The target was a DUF3426 domain-containing protein from Gammaproteobacteria. Its site combined a long loop with neighbouring strands, presenting exposed backbone, nonpolar side chains and several charges.

The target's sequence was: LSCTEIEKLKVRKIDANHTQFSGILLNQNDKSIELPNLKLIFATEPDKTEEIILTPQQYLVENLRDIQRIPSNTPFRFQFELNKSKKRLVNYRLEIVHP

The starting binder was this nanobody, numbered sequentially rather than by an antibody scheme: EVQLVESGGGLVQAGGSLRLSCAASGFTFSSAYMTWYRQAPGKEREWVAAISTRGSTDYADSVKGRFTISRDNSKNTVYLQMNSLKPEDTAVYYCNVIIPDPSLDNYGYWGQGTQVTVSS

The two are predicted to dock like this:
């Protein structure tokens, strides 16, 4: 079973409507794995949770475009912006979507 | 500085074989995870095969059992032996490496590609 982890998650409010998420995907297996979707679960109010799905095309940084798999033991930086946030995030969690 | 140069492509009949080579320079080859991709006309580039520093191999389902990736660290070269070729294997084949960067903005490098054409 593949062991791929999200590390060093950082969250930064860019402006009133944009919040940037960044961090590291680390493939700890001996073999490459397919780049996964990511799921962001977040809330702007304590009792209201929302989810969005990020594809590799949406979260890969510029110099990794066209890469389809994460090599073994290689950290891959991701970055994406949440453009639905009109208020401060109350909480958030980022998960790897397994096929 | 980083260079990947593919060779060995050509025209071959279905059922035939070809061996591709990718000569690498500008980085520590023995410590690199090397990958072959291919791109058929009108399609997106797709992953084909990879080989780790320890020789562990992995293959796309469409080529498993027919293609073999190998490496020769003394020649800084990775190979793709392609047997039982089919017309659907027709594509430009690319060698790829990802170079780690301490800032975690890893860099992906691609060769120029070598054309493989499989006639029926």
């Amino acid at each position: 079973l593949s062991c791929t982890e999200i590390e060093k998650l950082k969250v930064r409010k860019i402006d009133a409507n944009h919040t940037q998420f960044s961090g590291i995907l680390l493939n700890q297996n001996d073999k490459s794995i397919e780049l996964p979707n990511l799921k962001l679960i977040f809330a702007t109010e304590p009792d209201k949770t929302e989810e969005i799905i990020l594809t590799p095309q949406q979260y890969l940084v510029e110099n990794l475009r066209d890469i389809q798999r994460i090599p073994s033991n290689t950290p891959f930086r991701f970055q994406f912006e949440l453009n639905k946030s009109k208020k401060r995030l109350v909480n958030y969690r980022l998960e790897i979507v397994h096929p | 500085e980083v260079q990947l140069v593919e060779s060995g492509g050509g025209l071959v009949q279905a059922g035939g074989s070809l061996r591709l080579s990718c000569a690498a320079s500008g980085f520590t080859f023995s410590s690199a995870y090397m990958t072959w991709y291919r791109q058929a006309p009108g399609k997106e580039r797709e992953w084909v095969a990879a080989i780790s520093t320890r020789g562990s191999t992995d293959y796309a389902d469409s080529v498993k059992g027919r293609f073999t990736i190998s490496r020769d660290n003394s020649k800084n070269t990775v190979y793709l032996q392609m047997n039982s070729l089919k017309p659907e294997d027709t594509a430009v084949y690319y060698c790829n490496v990802i170079i780690p960067d301490p800032s975690l903005d890893n860099y992906g490098y691609w060769g120029q590609g070598t054309q493989v054409t499989v006639s029926s």

Every structure and binding effect described here was computed, not measured.

At the outset, the binder's framework residues Tyr37, Arg45 and Trp47 hydrogen-bonded with the target's Gln68, while its CDR3 loop lay against the target's Asn63, Ile67 and Pro75 through Arg77. Each step edited the working design, the best one so far.

The first step combined Ser56Lys in CDR2 with Asp105Phe and Tyr107Arg in CDR3, and was predicted to bind far worse. No reliable pose emerged. Ser56 had only grazed the target, but Asp105 had formed a salt bridge with the target's Arg77, and Tyr107 had rested on its Asn63. Losing that charge pair may have hurt, though the edits could not be separated.

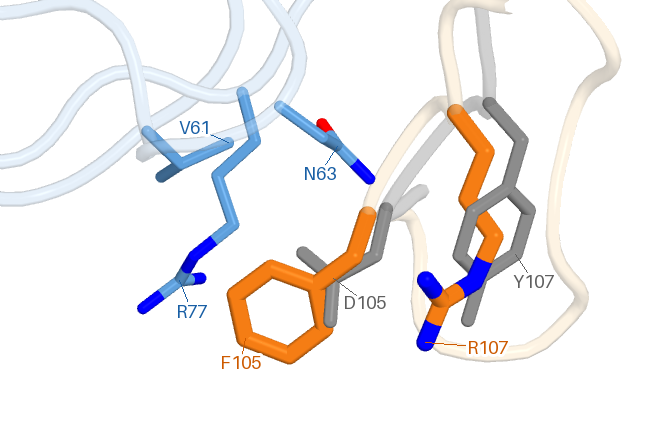
Asp105Phe and Tyr107Arg with the target's Val61, Asn63 and Arg77, with old side chains gray, new ones orange and target residues blue. In every panel, a dashed line is a polar contact in that particular model; some don't hold up in repeat predictions, and the text doesn't count them.

Gly108Thr, in CDR3, left predicted binding about the same. Glycine had brushed the target's Asn63 and Leu64, whereas threonine hydrogen-bonded to the Asn63 backbone and packed against Ile67. The added contacts brought no clear benefit, and glycine stayed.

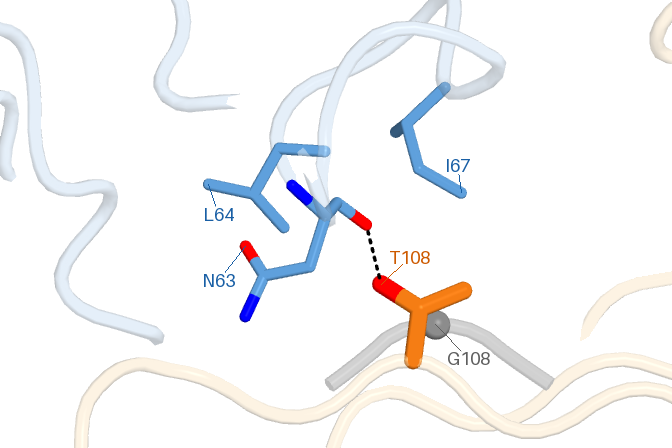
Gly108Thr with the target's Asn63, Leu64 and Ile67.

With Tyr33Arg, in CDR1, the nanobody was predicted to bind far worse. Tyrosine had lain against the target's Ser32, Pro71 and Ser72, hydrogen-bonding to the Ser32 backbone. Arginine yielded no trustworthy complex, perhaps because a flexible, charged chain replaced a flat ring poorly against proline.

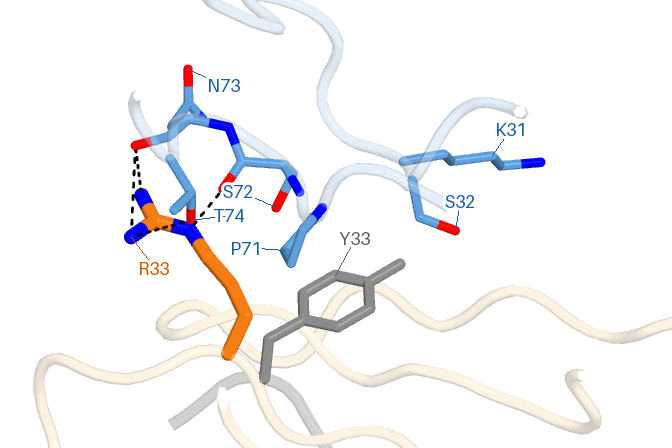
Tyr33Arg with the target's Lys31, Ser32, Pro71 and Ser72.

Next came Tyr33Val, Asp58Trp in CDR2 and Asn96Ser in CDR3, together predicted to bind far worse. The binder could not be placed with confidence. Asn96 had hardly met the target, but the other edits removed the ring against the target's Pro71 and a salt bridge to its Arg69. Either loss could have mattered.

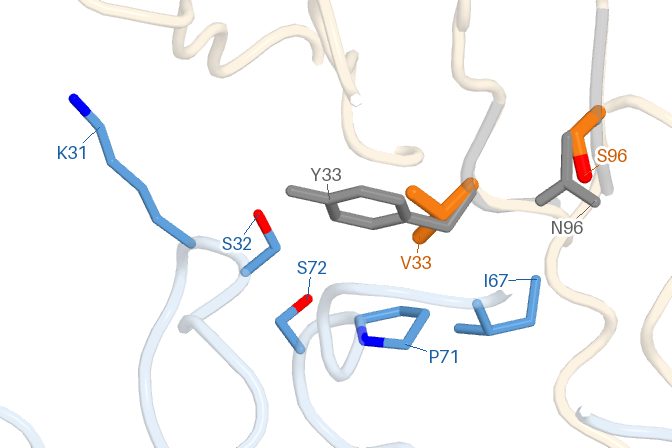
Tyr33Val and Asn96Ser laid onto the earlier pose, with the target's Ser32, Ile67 and Pro71.

Leu104Thr, in CDR3, made little difference to predicted binding. Leucine had only skimmed the target's Arg77, and threonine made no lasting contact. A few contacts appeared elsewhere, including a salt bridge from the binder's Arg54 to the target's Asp30, but the edit was not kept.

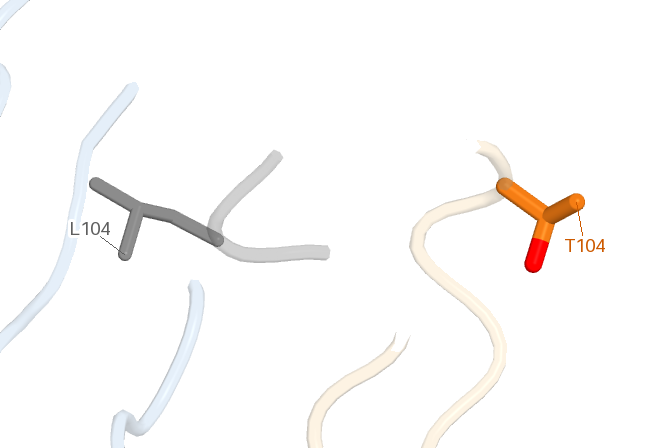
Leu104Thr, with the old binder laid onto the new pose and no target residue close enough to draw.

Asn106Thr, also in CDR3, was predicted to bind better. Asparagine had hydrogen-bonded with the target's Asn63 and the backbone of Pro75. Threonine kept the Pro75 bond and packed against Leu64, Thr74 and Phe76, while the binder's Gly108 picked up a backbone bond to Asn63. A hydroxyl beside a methyl group probably suited this partly polar, partly greasy spot. The edit entered the working design.

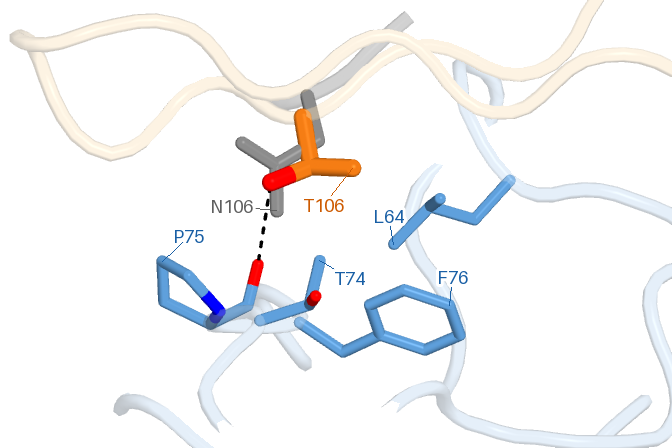
Asn106Thr with the target's Leu64, Thr74, Pro75 and Phe76.

Leu104Asp was predicted to bind worse. In the new working design, leucine had settled against the target's Lys8 and Pro75. Aspartate merely brushed Arg77, and the binder's Thr106 lost touch with Phe76. A short acidic side chain apparently could not replace that packing, despite some gains at the binder's Tyr33 and Asp58.

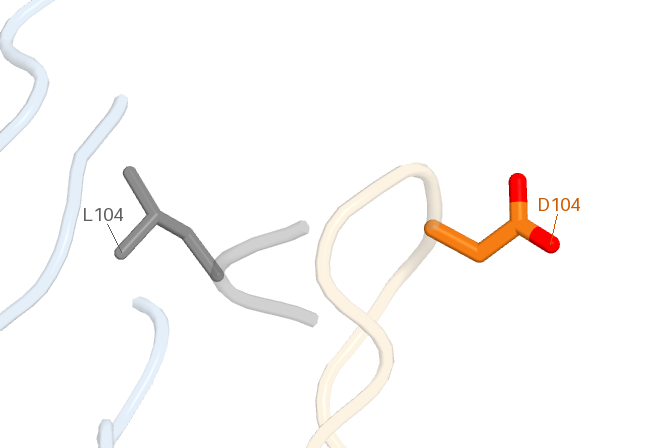
Leu104Asp, with the old binder laid onto the new pose and no target residue within drawing range.

The CDR3 trio Ile98Phe, Leu104Gly and Thr106Leu was predicted to bind far worse, with no dependable pose. Ile98 had nestled against the target's Ile67, Pro71 and Phe76, where a ring might have been too bulky. The step also stripped away the side chain at 104 and the hydroxyl at 106, so the blame remained uncertain.

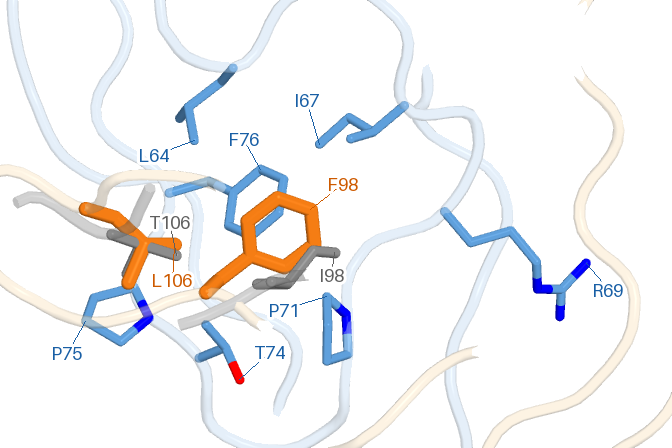
Thr106Leu and Ile98Phe with the target's Leu64, Ile67, Pro71 and Phe76.

Ile98Leu on its own was predicted to bind better, and was carried forward. Leucine touched the same target residues, Ile67, Pro71 and Phe76, so the contacts did not explain the gain. Moving the branch point farther from the backbone may have improved the fit to this nonpolar patch.

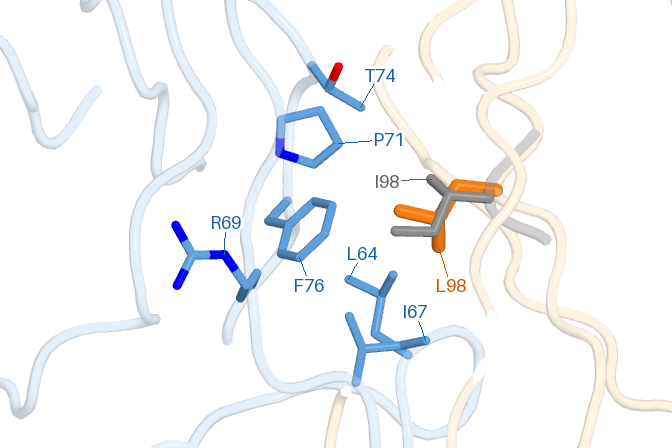
Ile98Leu with the target's Ile67, Pro71 and Phe76.

Three more CDR3 edits, Pro100Thr, Leu104Arg and Tyr107Ile, were together predicted to bind better. Thr100 reached the target's Pro75, where proline had made no stable contact. Arg104 gave up leucine's packing on Lys8 and Ile24, kept Pro75, and formed a salt bridge with Glu7, although it sat near the like charge of Lys8. Ile107 leaned on Asn63 as tyrosine had, and the binder's Ser103 lost a backbone bond to Arg77. No single edit could be credited, and all three joined the working design.

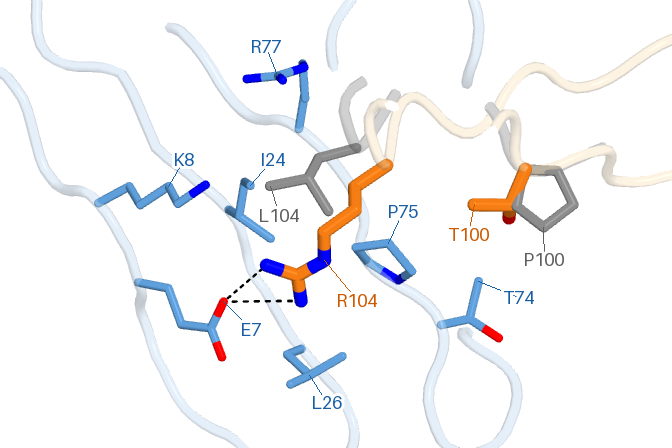
Leu104Arg and Pro100Thr with the target's Glu7, Lys8, Ile24 and Pro75.

Combining Asp58Lys, Asp105Glu and Thr106Tyr gave a design predicted to bind far worse. Its placement was unreliable. Lysine put a positive charge where aspartate had paired with the target's Arg69, glutamate lengthened the partner of Arg77, and tyrosine brought a large ring to threonine's spot by Phe76. Repulsion or crowding could each have contributed.

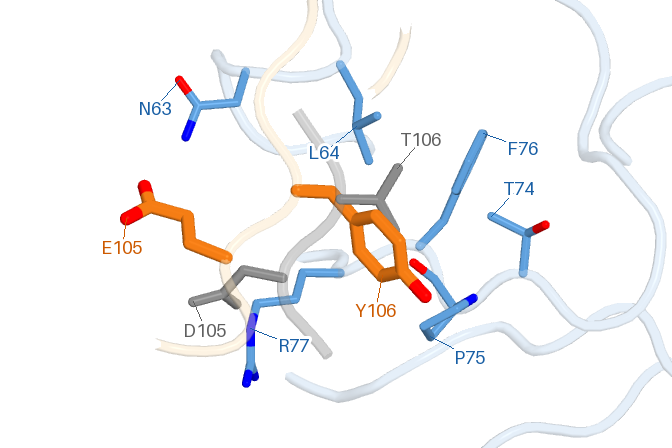
Thr106Tyr and Asp105Glu laid onto the earlier pose, with the target's Leu64, Phe76 and Arg77.

For Ser103Asp, in CDR3, predicted binding was essentially unchanged. Serine had scarcely reached the target's Arg77. Aspartate bonded to it through the binder's backbone, but the new charge formed no salt bridge, and serine was retained.

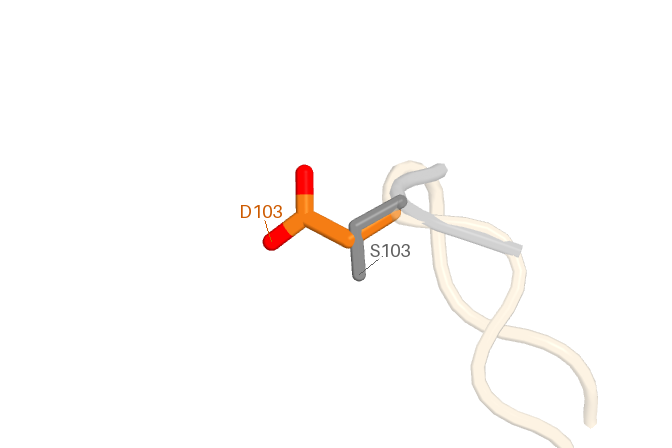
Ser103Asp, with no target residue near enough to draw.

Thr100Ile was predicted to bind worse. Isoleucine kept the contact with the target's Pro75 and added Thr74, so lost packing was not the explanation. Threonine's smaller size or its hydroxyl may have suited the loop better.

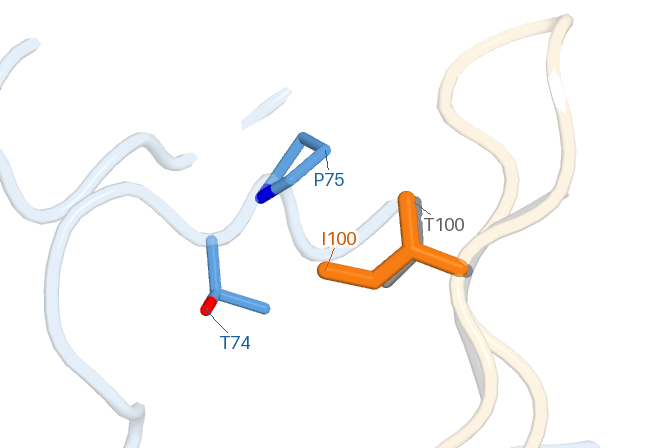
Thr100Ile with the target's Thr74 and Pro75.

Asp58Glu was predicted to bind about as well as the working design. The longer acid exchanged the salt bridge with the target's Arg69 for hydrogen bonds to the side chain and backbone of Ser32. The trade appeared even, and aspartate stayed.

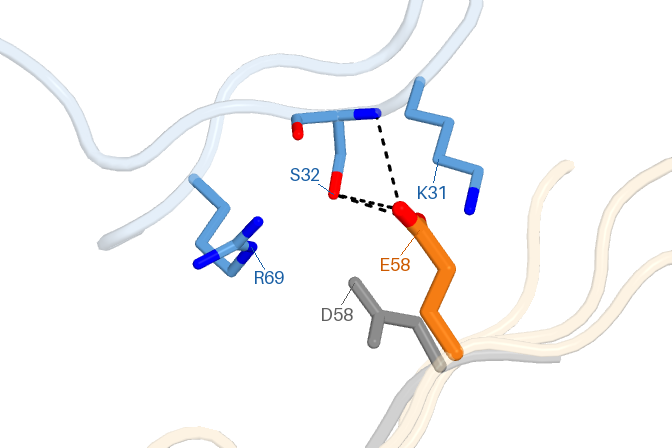
Asp58Glu with the target's Lys31, Ser32 and Arg69.

With Arg104Ile, the binder was predicted to bind worse. Arginine had paired with the target's Glu7 and lain along Pro75, while isoleucine held no consistent contact. This suggested that arginine's reach and charge outweighed any repulsion from Lys8.

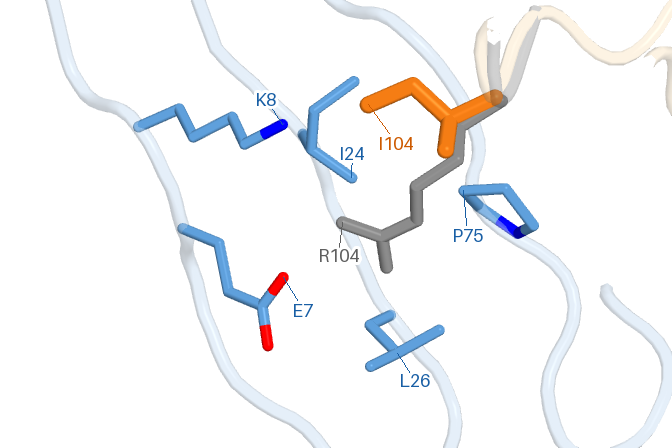
Arg104Ile with the target's Glu7, Lys8 and Pro75.

Leu98Tyr, Asp105Lys and Thr106Ile together were predicted to bind far worse, and produced no credible complex. The step put a polar ring at the target's Ile67 patch, reversed the charge facing Arg77, and removed the hydroxyl near the Pro75 backbone. Any of these might have been responsible.

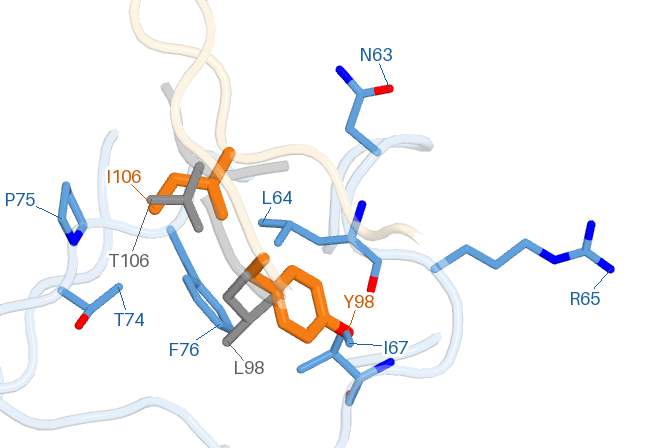
Thr106Ile and Leu98Tyr laid onto the earlier pose, with the target's Leu64, Ile67, Pro75 and Phe76.

Leu98Tyr with Arg104Gly and Ile107Asp was also predicted to bind far worse. The pose was again uncertain. Besides enlarging the side chain against the target's Ile67, the step deleted the salt bridge to Glu7 and set a charge where isoleucine had rested on Asn63, so no one cause could be assigned.

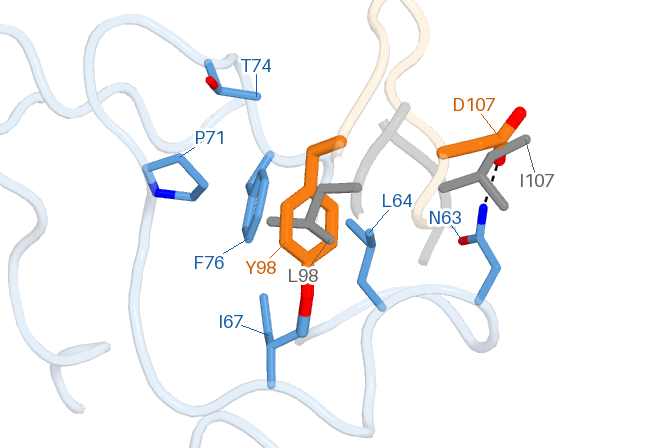
Leu98Tyr and Ile107Asp with the target's Asn63, Ile67, Pro71 and Phe76.

The best design overall carried Ile98Leu, Pro100Thr, Leu104Arg, Asn106Thr and Tyr107Ile, all in CDR3. It was predicted to bind far better than the start, with a confidently modelled interface.

Its sequence was: EVQLVESGGGLVQAGGSLRLSCAASGFTFSSAYMTWYRQAPGKEREWVAAISTRGSTDYADSVKGRFTISRDNSKNTVYLQMNSLKPEDTAVYYCNVLITDPSRDTIGYWGQGTQVTVSS

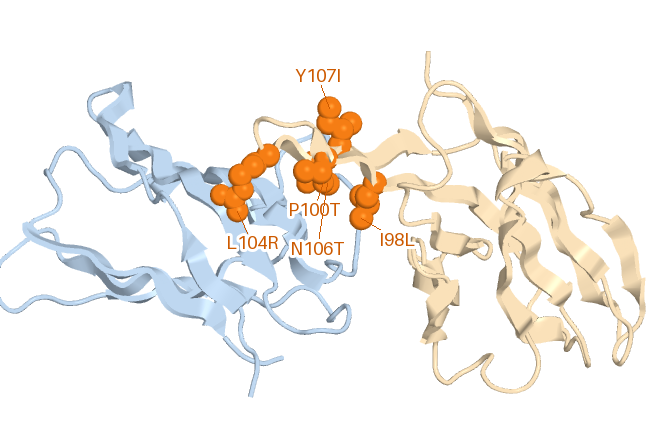
The whole final complex, target pale blue and binder pale orange, with side chains that differ from the start as orange spheres.

So what did this target want? The predictions favored closely fitted side chains at the binder's core positions: leucine at 98 against the target's Ile67, Pro71 and Phe76, and threonine at 106, packing on Leu64 and Phe76 while bonding to the Pro75 backbone. Around them, they favored tyrosine at 33 against Pro71, threonine over isoleucine at 100, and a long, positive arginine at 104 reaching Glu7. The best design also kept aspartates at 58 and 105 facing the target's Arg69 and Arg77, along with its framework contacts to Asp66, Ile67 and Gln68.

The predictions disfavored arginine at 33 and aspartate or isoleucine at 104. Rings at 98, larger side chains at 106 and loss of the acids at 58 or 105 also looked risky, though these appeared only in combinations. Extra contacts alone, as at binder positions 103 and 108, did not improve predicted binding.